The target is an antitoxin Xre/MbcA/ParS-like toxin-binding domain-containing protein from Marinobacter.

Target sequence: MTETRATEELREWAIQEAIALFEGDEMAAMKWMRTAQRGLGNRPPQGLMSTPKGIEKVRTLIGRLEHGVIT

Starting antibody Fv, numbered sequentially along each chain: VH: QVQLVQSGAEVKKPGSSVKVSCKASGYTLGQHNIEWVRQAPGQGLEWMGIIDALDDDTDYNQRFKGRVTITADESTSTAYMELSSLRSEDTAVYYCAREANESPGSLDLWGQGTLVTVSS VL: DIVMTQTPLSLSVTPGQPASISCRSSQSLVGFLGVNLLHWYLQKPGQSPQLLIYEASNRASGVPDRFSGSGSGTDFTLKISRVEAEDVGVYYCMQGKHNPLTFGQGTKLEIK

Backbone model:
Amino acid sequence: MTETRATEELREWAIQEAIALFEGDEMAAMKWMRTAQRGLGNRPPQGLMSTPKGIEKVRTLIGRLEHGVIT
Amino acid sequence: QVQLVQSGAEVKKPGSSVKVSCKASGYTLGQHNIEWVRQAPGQGLEWMGIIDALDDDTDYNQRFKGRVTITADESTSTAYMELSSLRSEDTAVYYCAREANESPGSLDLWGQGTLVTVSS
Amino acid sequence: DIVMTQTPLSLSVTPGQPASISCRSSQSLVGFLGVNLLHWYLQKPGQSPQLLIYEASNRASGVPDRFSGSGSGTDFTLKISRVEAEDVGVYYCMQGKHNPLTFGQGTKLEIK
């Protein structure tokens, strides 16, 4: 069994977390995923989502943005 | 000019290892993932793995089961693929390719290929 | 692994005539952004593959407009409206949705 299934599950989770970041606005989340992000070395989140650690970087950034809003 | 230039052809014996280099020029290596694809003589294309050169994050085709190691050196703008425990079936042209950030699997720049021949 | 199946595996075409290549995947290639993660490559004789079409229907930079791609989900088509001698080579579809990334078997296009 490849690790592809675990990576796919992480990718799906990152998508849901991005949608939640935009309060259910899927189009805003999609646009964010295609837009270069300073927190990801000016690469769009989509570009990092091909490797396991890239997905975790995206999820970490989403988490920071979620919690930074609360402060 | 944006390009990927690979190391030259190699002839190897079964059981040995090969390390193919892939030098990027005209763009910053860490701004794109690098993928490795091989092609046995007269055959199709087979994906081997991917690296994010900025932090050396990798994912491999499990078909190779630990025989492939992909690395990158940002300071020399060079990615590497090492295949160990070579067999005659590993005779192929090995390509490196750059992944476009806009779409997973979109390989918009390819190296010239490196022929690796494994023979007794 | 996602299996990619191309038809035909070989195609012989008179210059100026159209050509069509089909690619079917074993599961949907619609990615999380709602786009089809299906790409087409051409490998001309003695050359590296080159990107022709990305995300099913977008021509890569420098690709002539006689090349077009269509389809969605599991069924995709590459069309060449008027085949030219320079179009000779092997055409591969490839899915970018799940690792390991996988290619179709290739379609060899020859000029009659």

All structures and binding changes here are computed predictions, not measurements.

The first candidate carries light-chain N99Y in CDR-L3, where Asn99 hydrogen-bonds to the backbone of the target's Ser50 and, through its own backbone, to the target's Thr4. With this edit, predicted affinity falls, and Asn stays. The variant cannot be placed reliably on the target, so a poor fit for the rigid ring is only a guess.

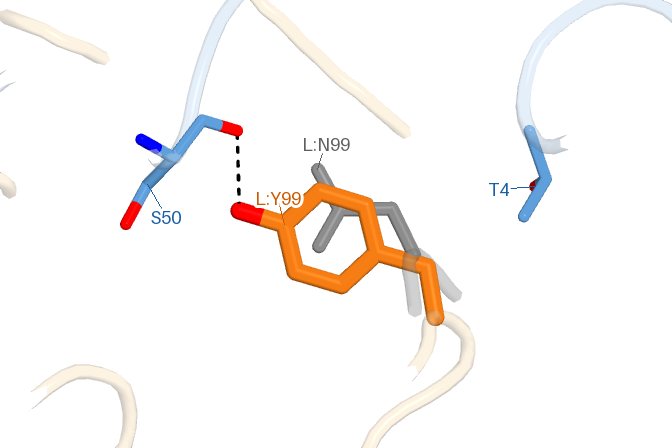
Light-chain N99Y with the target's Thr4 and Ser50, the old side chain in gray, the new in orange and target residues in blue. Here and below, any dashes link polar atoms that lie close in one sampled model; a bond that most other predictions lack is treated as absent in the text.

Heavy-chain N101S shortens a CDR-H3 residue that hydrogen-bonds to the target's Arg43 and rests against Pro44. Predicted binding resembles that of the starting design, which is retained. Serine keeps the target's Pro44 and pairs backbone to backbone with Gly47, suggesting that the bond to Arg43 is dispensable here.

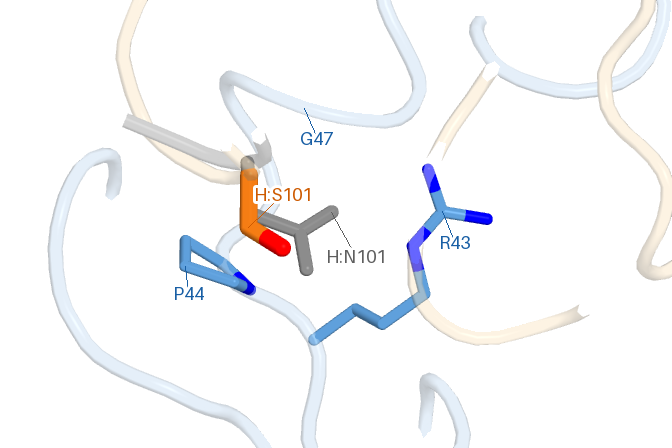
Heavy-chain N101S with the target's Arg43, Pro44 and Gly47.

Light-chain F32S removes a CDR-L1 ring that lies against the target's Arg11, Ile15, Gln46 and Met49. Affinity is expected to stay put, and the edit is not kept. Serine still touches the target's Ile15 and adds a hydrogen bond to Glu12, while light-chain Leu33 trades the target's Met33 and Gln46 for Ile15. These gains may offset the lost packing.

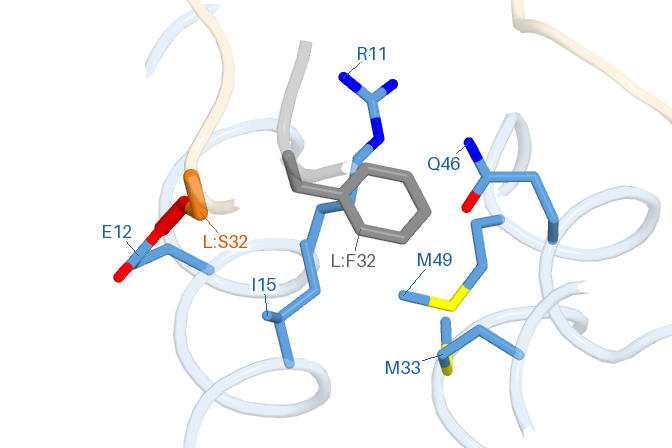
Light-chain F32S with the target's Arg11, Glu12, Ile15, Met33, Gln46 and Met49.

Light-chain N99R puts a long, charged side chain where Asn bonds to the target's Thr4 and Ser50. In this variant, modelled binding is about as strong as before, and Asn stays. Arginine only grazes the target's Ser50 and Thr51, and contacts with Glu8, Arg11 and Arg43 are lost elsewhere. The contacts do not explain why this costs so little.

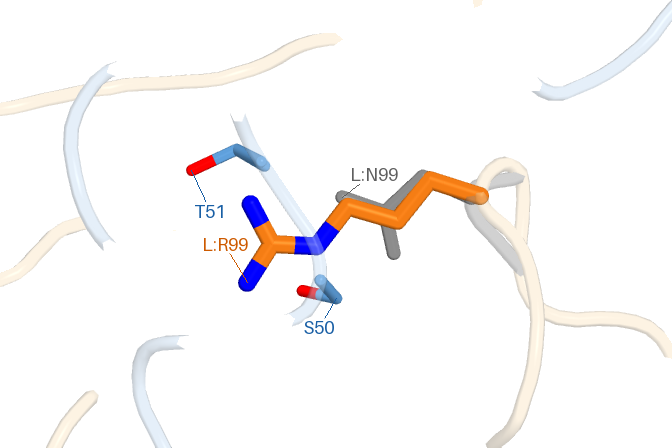
Light-chain N99R with the target's Ser50 and Thr51, the old binder superposed on the new pose.

Nearby in CDR-L3, light-chain K97I replaces a lysine whose backbone hydrogen-bonds to the target's Arg11. Predicted affinity holds steady, and the edit is set aside. Isoleucine makes the same backbone bond, which probably explains the tolerance, although CDR-L1 loses some packing.

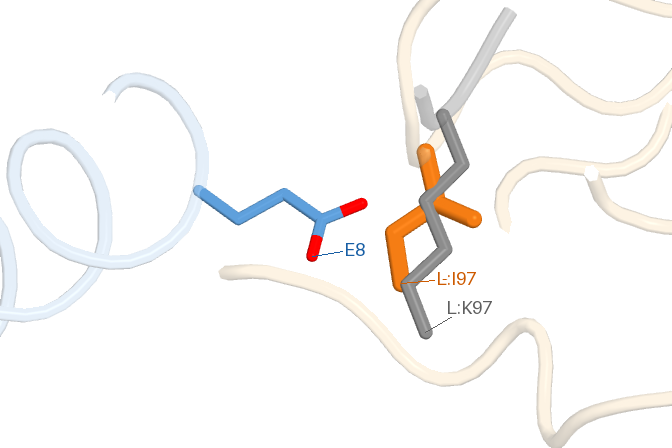
Light-chain K97I with the target's Glu8.

Heavy-chain N101V brings a hydrophobic side chain to the position touching the target's Arg43 and Pro44. Its computed binding trails that of the best design so far, so it is dropped. No dependable pose emerges. Since serine is tolerated, valine's branching or lack of polarity may be the difficulty.

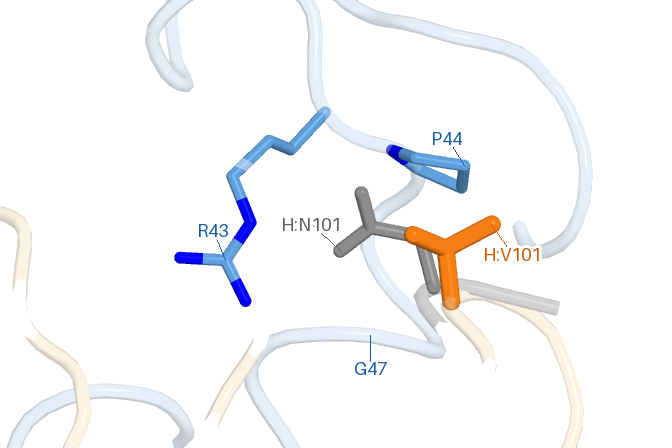
Heavy-chain N101V with the target's Arg43, Pro44 and Gly47.

In CDR-H1, heavy-chain H32Y exchanges a ring that only brushes the target's Arg43. Affinity is predicted to remain about where it is, and His stays. Tyrosine makes the same marginal contact, so neither ring seems to contribute much.

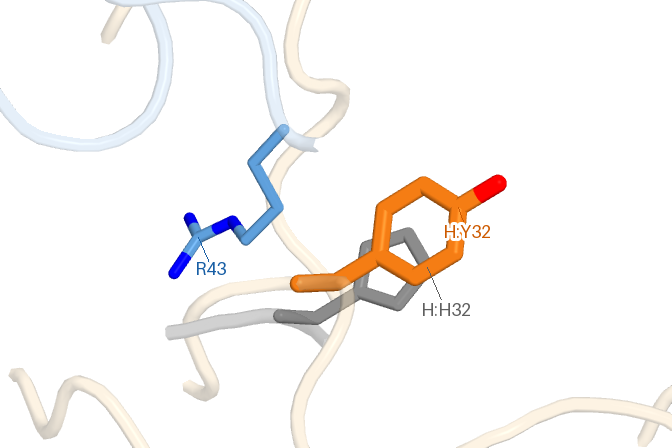
Heavy-chain H32Y with the target's Arg43.

Heavy-chain I50F enlarges a CDR-H2 residue that sits against the target's Thr51. Modelled binding is weaker than in the best design so far, and Ile is retained. There is no trustworthy pose to inspect, but the space may be too tight for a phenyl ring.

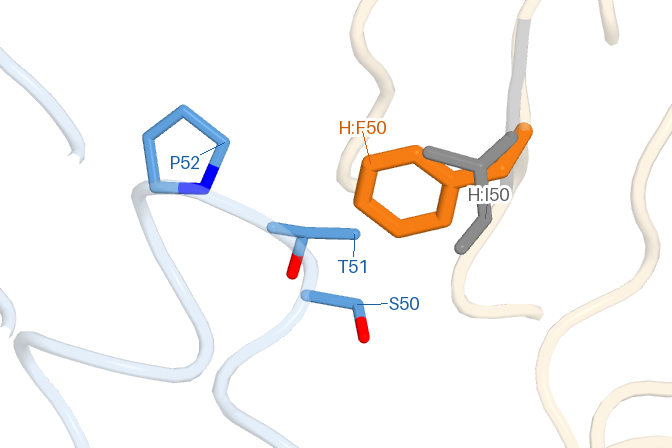
Heavy-chain I50F with the target's Ser50, Thr51 and Pro52, the variant superposed on the earlier design's pose.

Heavy-chain N33Q lengthens a CDR-H1 amide that hydrogen-bonds to the target's Arg43 and the backbone of Gly47. Predicted affinity drops, and the edit is discarded. The variant's placement is uncertain, though one extra methylene could plausibly carry the amide past both partners.

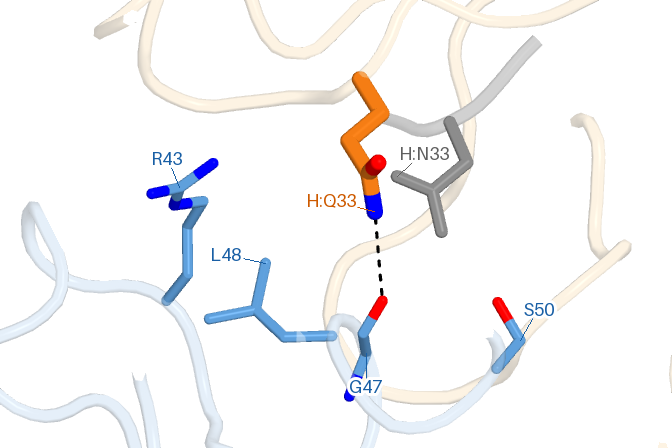
Heavy-chain N33Q with the target's Arg43, Gly47, Leu48 and Ser50.

The next candidate combines light-chain G31D and N99Q. Gly31, in CDR-L1, has no consistent target contact, while Asn99 bonds to the target's Thr4 and Ser50. Predicted binding far surpasses that of the starting design, and both edits are carried forward.

Light-chain Asp31 now lies against the target's Ile15, and light-chain Gln99 keeps the bond to the target's Ser50 backbone. Light-chain Phe32 leaves the target's Arg11 and Met49 for Glu12 and Gln16. A better-seated CDR-L1 may be responsible, but neither edit is tested alone, so the credit belongs to the pair.

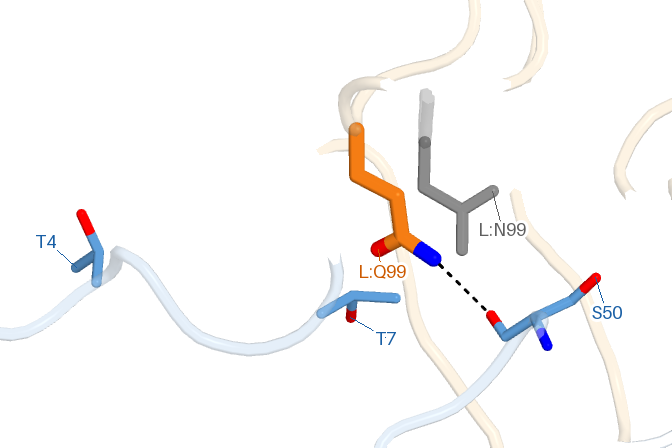
Light-chain N99Q with the target's Thr4, Thr7 and Ser50.

On this new background, light-chain Q99Y replaces the amide bonded to the target's Ser50 backbone. Affinity is expected to decrease, so Gln stays. Tyrosine leans on the target's Thr51 instead, and the binder adopts a different pose. As arginine was tolerated without the Ser50 bond, the ring's shape seems a likelier cause than the missing bond alone.

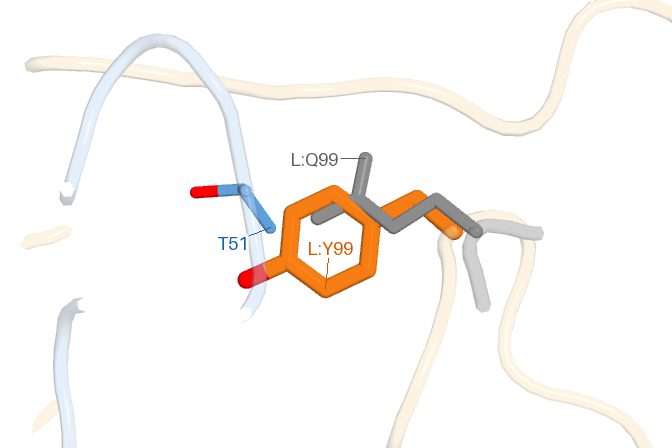
Light-chain Q99Y with the target's Thr51, the old binder superposed on the new pose.

Heavy-chain Q31P and N101G come together. Gln31, in CDR-H1, bonds to the target's Gly41 backbone and, through its own backbone, to Arg43. Heavy-chain Asn101 at this stage engages the target's Arg43, Pro44 and Gly47. In this variant, computed binding is far weaker than in the best design so far, and neither edit is kept.

The pose changes, with proline barely reaching the target's Gly41 and Arg43, and glycine barely reaching Arg43 and Pro44. Losing hydrogen bonds along this target loop is the likely cause, though the two edits cannot be separated.

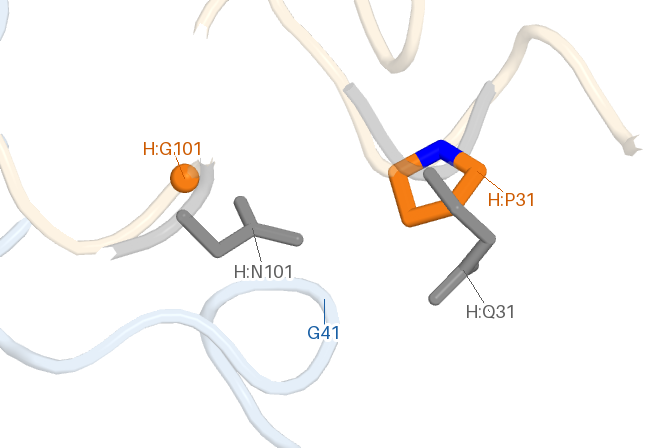
Heavy-chain N101G and Q31P with the target's Gly41, the old binder superposed on the new pose.

Light-chain H98R alters a CDR-L3 histidine that touches and hydrogen-bonds to the target's Glu8. Through this edit, predicted affinity rises, and the candidate becomes the best design so far. Arginine keeps the packing and forms a salt bridge with the same glutamate. Its dependable positive charge probably suits the carboxylate better than a mostly neutral histidine does.

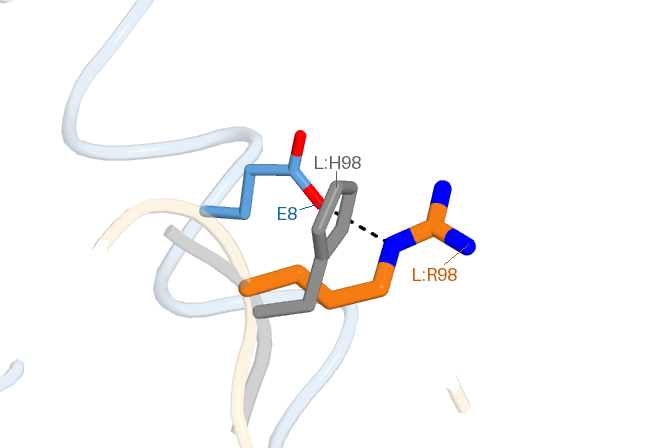
Light-chain H98R with the target's Glu8.

Heavy-chain D52W and E102Q remove two negative charges. Asp52, in CDR-H2, forms a salt bridge with the target's Arg43, while Glu102, in CDR-H3, just skims the target's Gln46. Modelled binding falls far behind that of the best design so far, and both edits are dropped. In a different pose, tryptophan lies against the target's Leu48, Gly54 and Lys57, and glutamine finds no lasting partner. The lost salt bridge and added bulk are natural suspects, but neither edit is isolated.

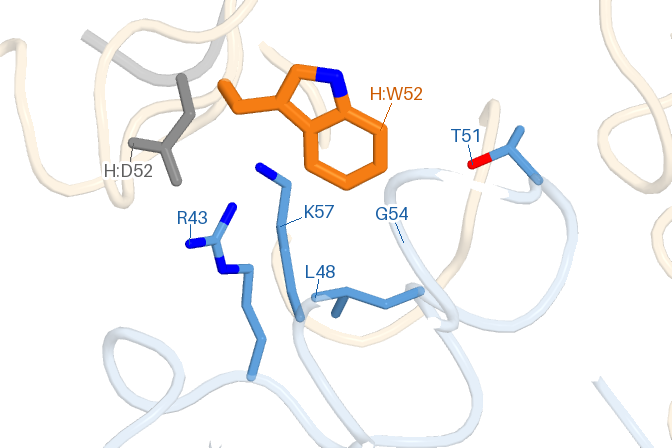
Heavy-chain D52W with the target's Arg43, Leu48, Thr51, Gly54 and Lys57, the old binder superposed on the new pose.

Light-chain Q99Y returns, now beside light-chain Arg98. Here the glutamine touches the target's Thr4 and bonds to the Ser50 backbone. Affinity is predicted to decrease sharply, and Gln is retained. Tyrosine again settles on the target's Thr51, and the pose shifts. CDR-L1 gains packing, but heavy-chain Gln31, Asn33 and Ile50 lose contacts with the target's Arg43, Gly47 and Thr51, respectively. Accommodating the ring appears to unseat the heavy chain.

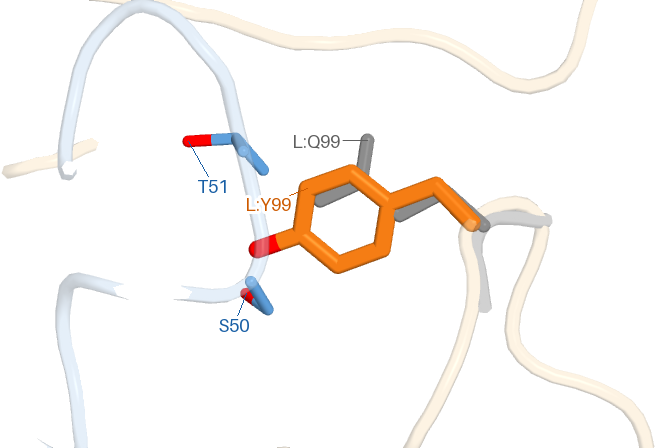
Light-chain Q99Y with the target's Ser50 and Thr51, the old binder superposed on the new pose.

Heavy-chain G30S adds a small side chain where CDR-H1 scarcely meets the target's Arg43. Computed binding is about as strong as in the best design so far, so Gly stays. The serine's backbone bonds to that arginine, and light-chain Lys97 gains a salt bridge with the target's Glu8. It is unclear why these added contacts bring no benefit.

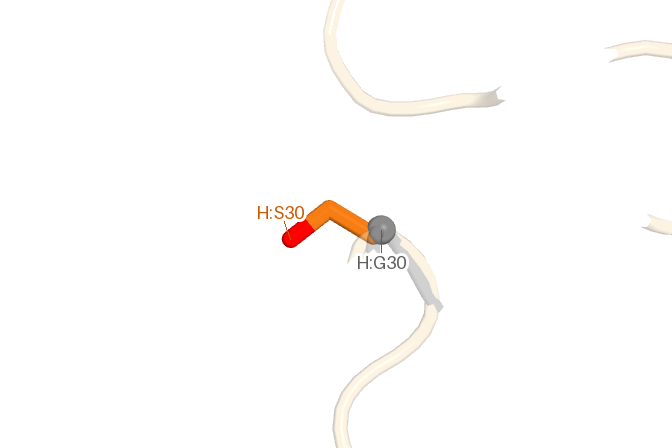
Heavy-chain G30S, with no target residue close enough to be drawn.

Heavy-chain D59P replaces a CDR-H2 aspartate that hydrogen-bonds to the target's Thr7 and rests on Pro52. Predicted affinity rises, and the edit is carried forward. Proline covers the target's Thr51 as well as Pro52, while heavy-chain Ile50 loses its packing on that threonine and heavy-chain Asp57 its hydrogen bond to it. A compact, nonpolar ring may suit this patch better than a carboxylate, which is costly to strip of water.

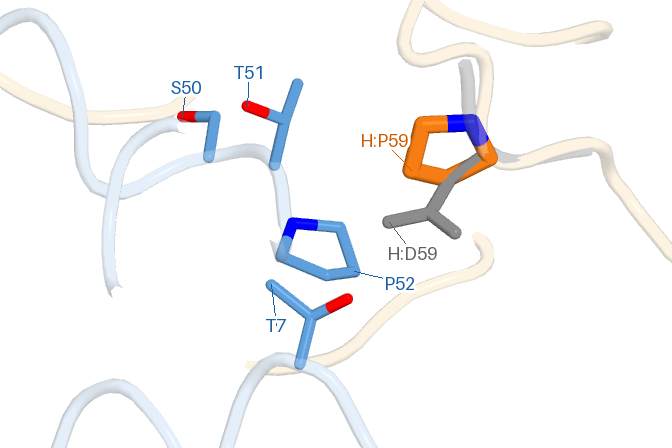
Heavy-chain D59P with the target's Thr7, Ser50, Thr51 and Pro52.

Heavy-chain S103H enlarges a CDR-H3 residue in only glancing contact with the target's Gln46. Predicted binding trails that of the best design so far by a wide margin, and Ser stays. Histidine makes no stable target contact. Light-chain Asp31 loses a salt bridge with the target's Arg11, and light-chain Gln99 its packing on the target's Thr7. The effect may be indirect, with the larger residue disturbing neighbouring loops.

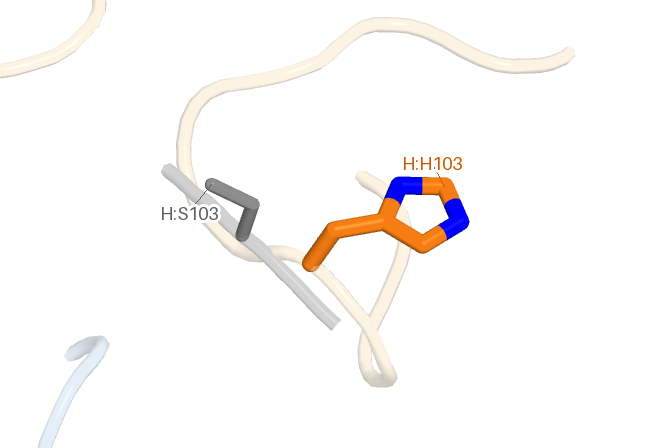
Heavy-chain S103H, the old binder superposed on the new pose, with no target residue close enough to be drawn.

The best design overall carries light-chain G31D, H98R and N99Q with heavy-chain D59P. It is predicted to bind far better than the start, with moderate confidence in the modelled interface.

Final sequence: VH: QVQLVQSGAEVKKPGSSVKVSCKASGYTLGQHNIEWVRQAPGQGLEWMGIIDALDDDTPYNQRFKGRVTITADESTSTAYMELSSLRSEDTAVYYCAREANESPGSLDLWGQGTLVTVSS VL: DIVMTQTPLSLSVTPGQPASISCRSSQSLVDFLGVNLLHWYLQKPGQSPQLLIYEASNRASGVPDRFSGSGSGTDFTLKISRVEAEDVGVYYCMQGKRQPLTFGQGTKLEIK

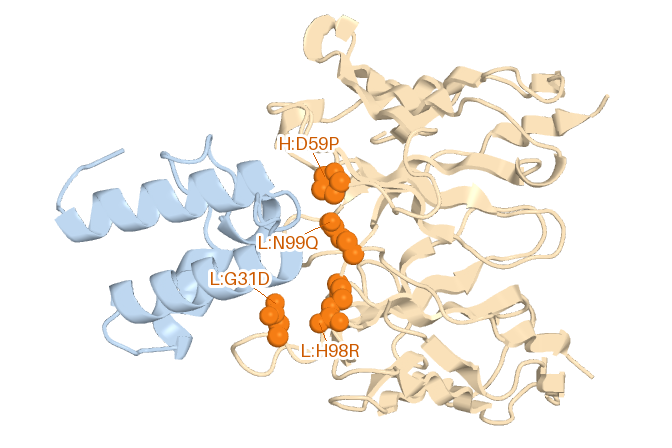
The whole final complex, with the target in pale blue, the binder in pale orange and side chains that differ from the start as orange spheres.

Against this target, the predictions favor a closely fitted polar grip on the stretch from Gly41 to Ser50. Heavy-chain Asp52 supplies an acid for the target's Arg43, supported by heavy-chain Gln31 and Asn33, with the shorter amide preferred at 33. Heavy-chain position 101 suits a small polar residue, Asn or Ser. Heavy-chain Glu99 and Asp55 bond to the target's Ser50 and Lys57, respectively, although neither is varied. Against the target's Thr51 and Pro52, proline is favored over aspartate at heavy-chain 59.

Along the target's helix from Thr7 to Ile19, the predictions favor complementary charges, most clearly light-chain Arg98 opposite the target's Glu8. Light-chain Asp31 and Gln99 are favored as a pair, the acid meeting the target's Arg11 and the amide its Thr7 and Ser50. Light-chain 32 and 97 and heavy-chain 30 and 32 tolerate the edits tried.

The predictions argue against tyrosine at light-chain 99 and, in the heavy chain, phenylalanine at 50, valine at 101 and histidine at 103. They also disfavor paired edits that strip polar partners from the target's Arg43, even when new hydrophobic contacts take their place.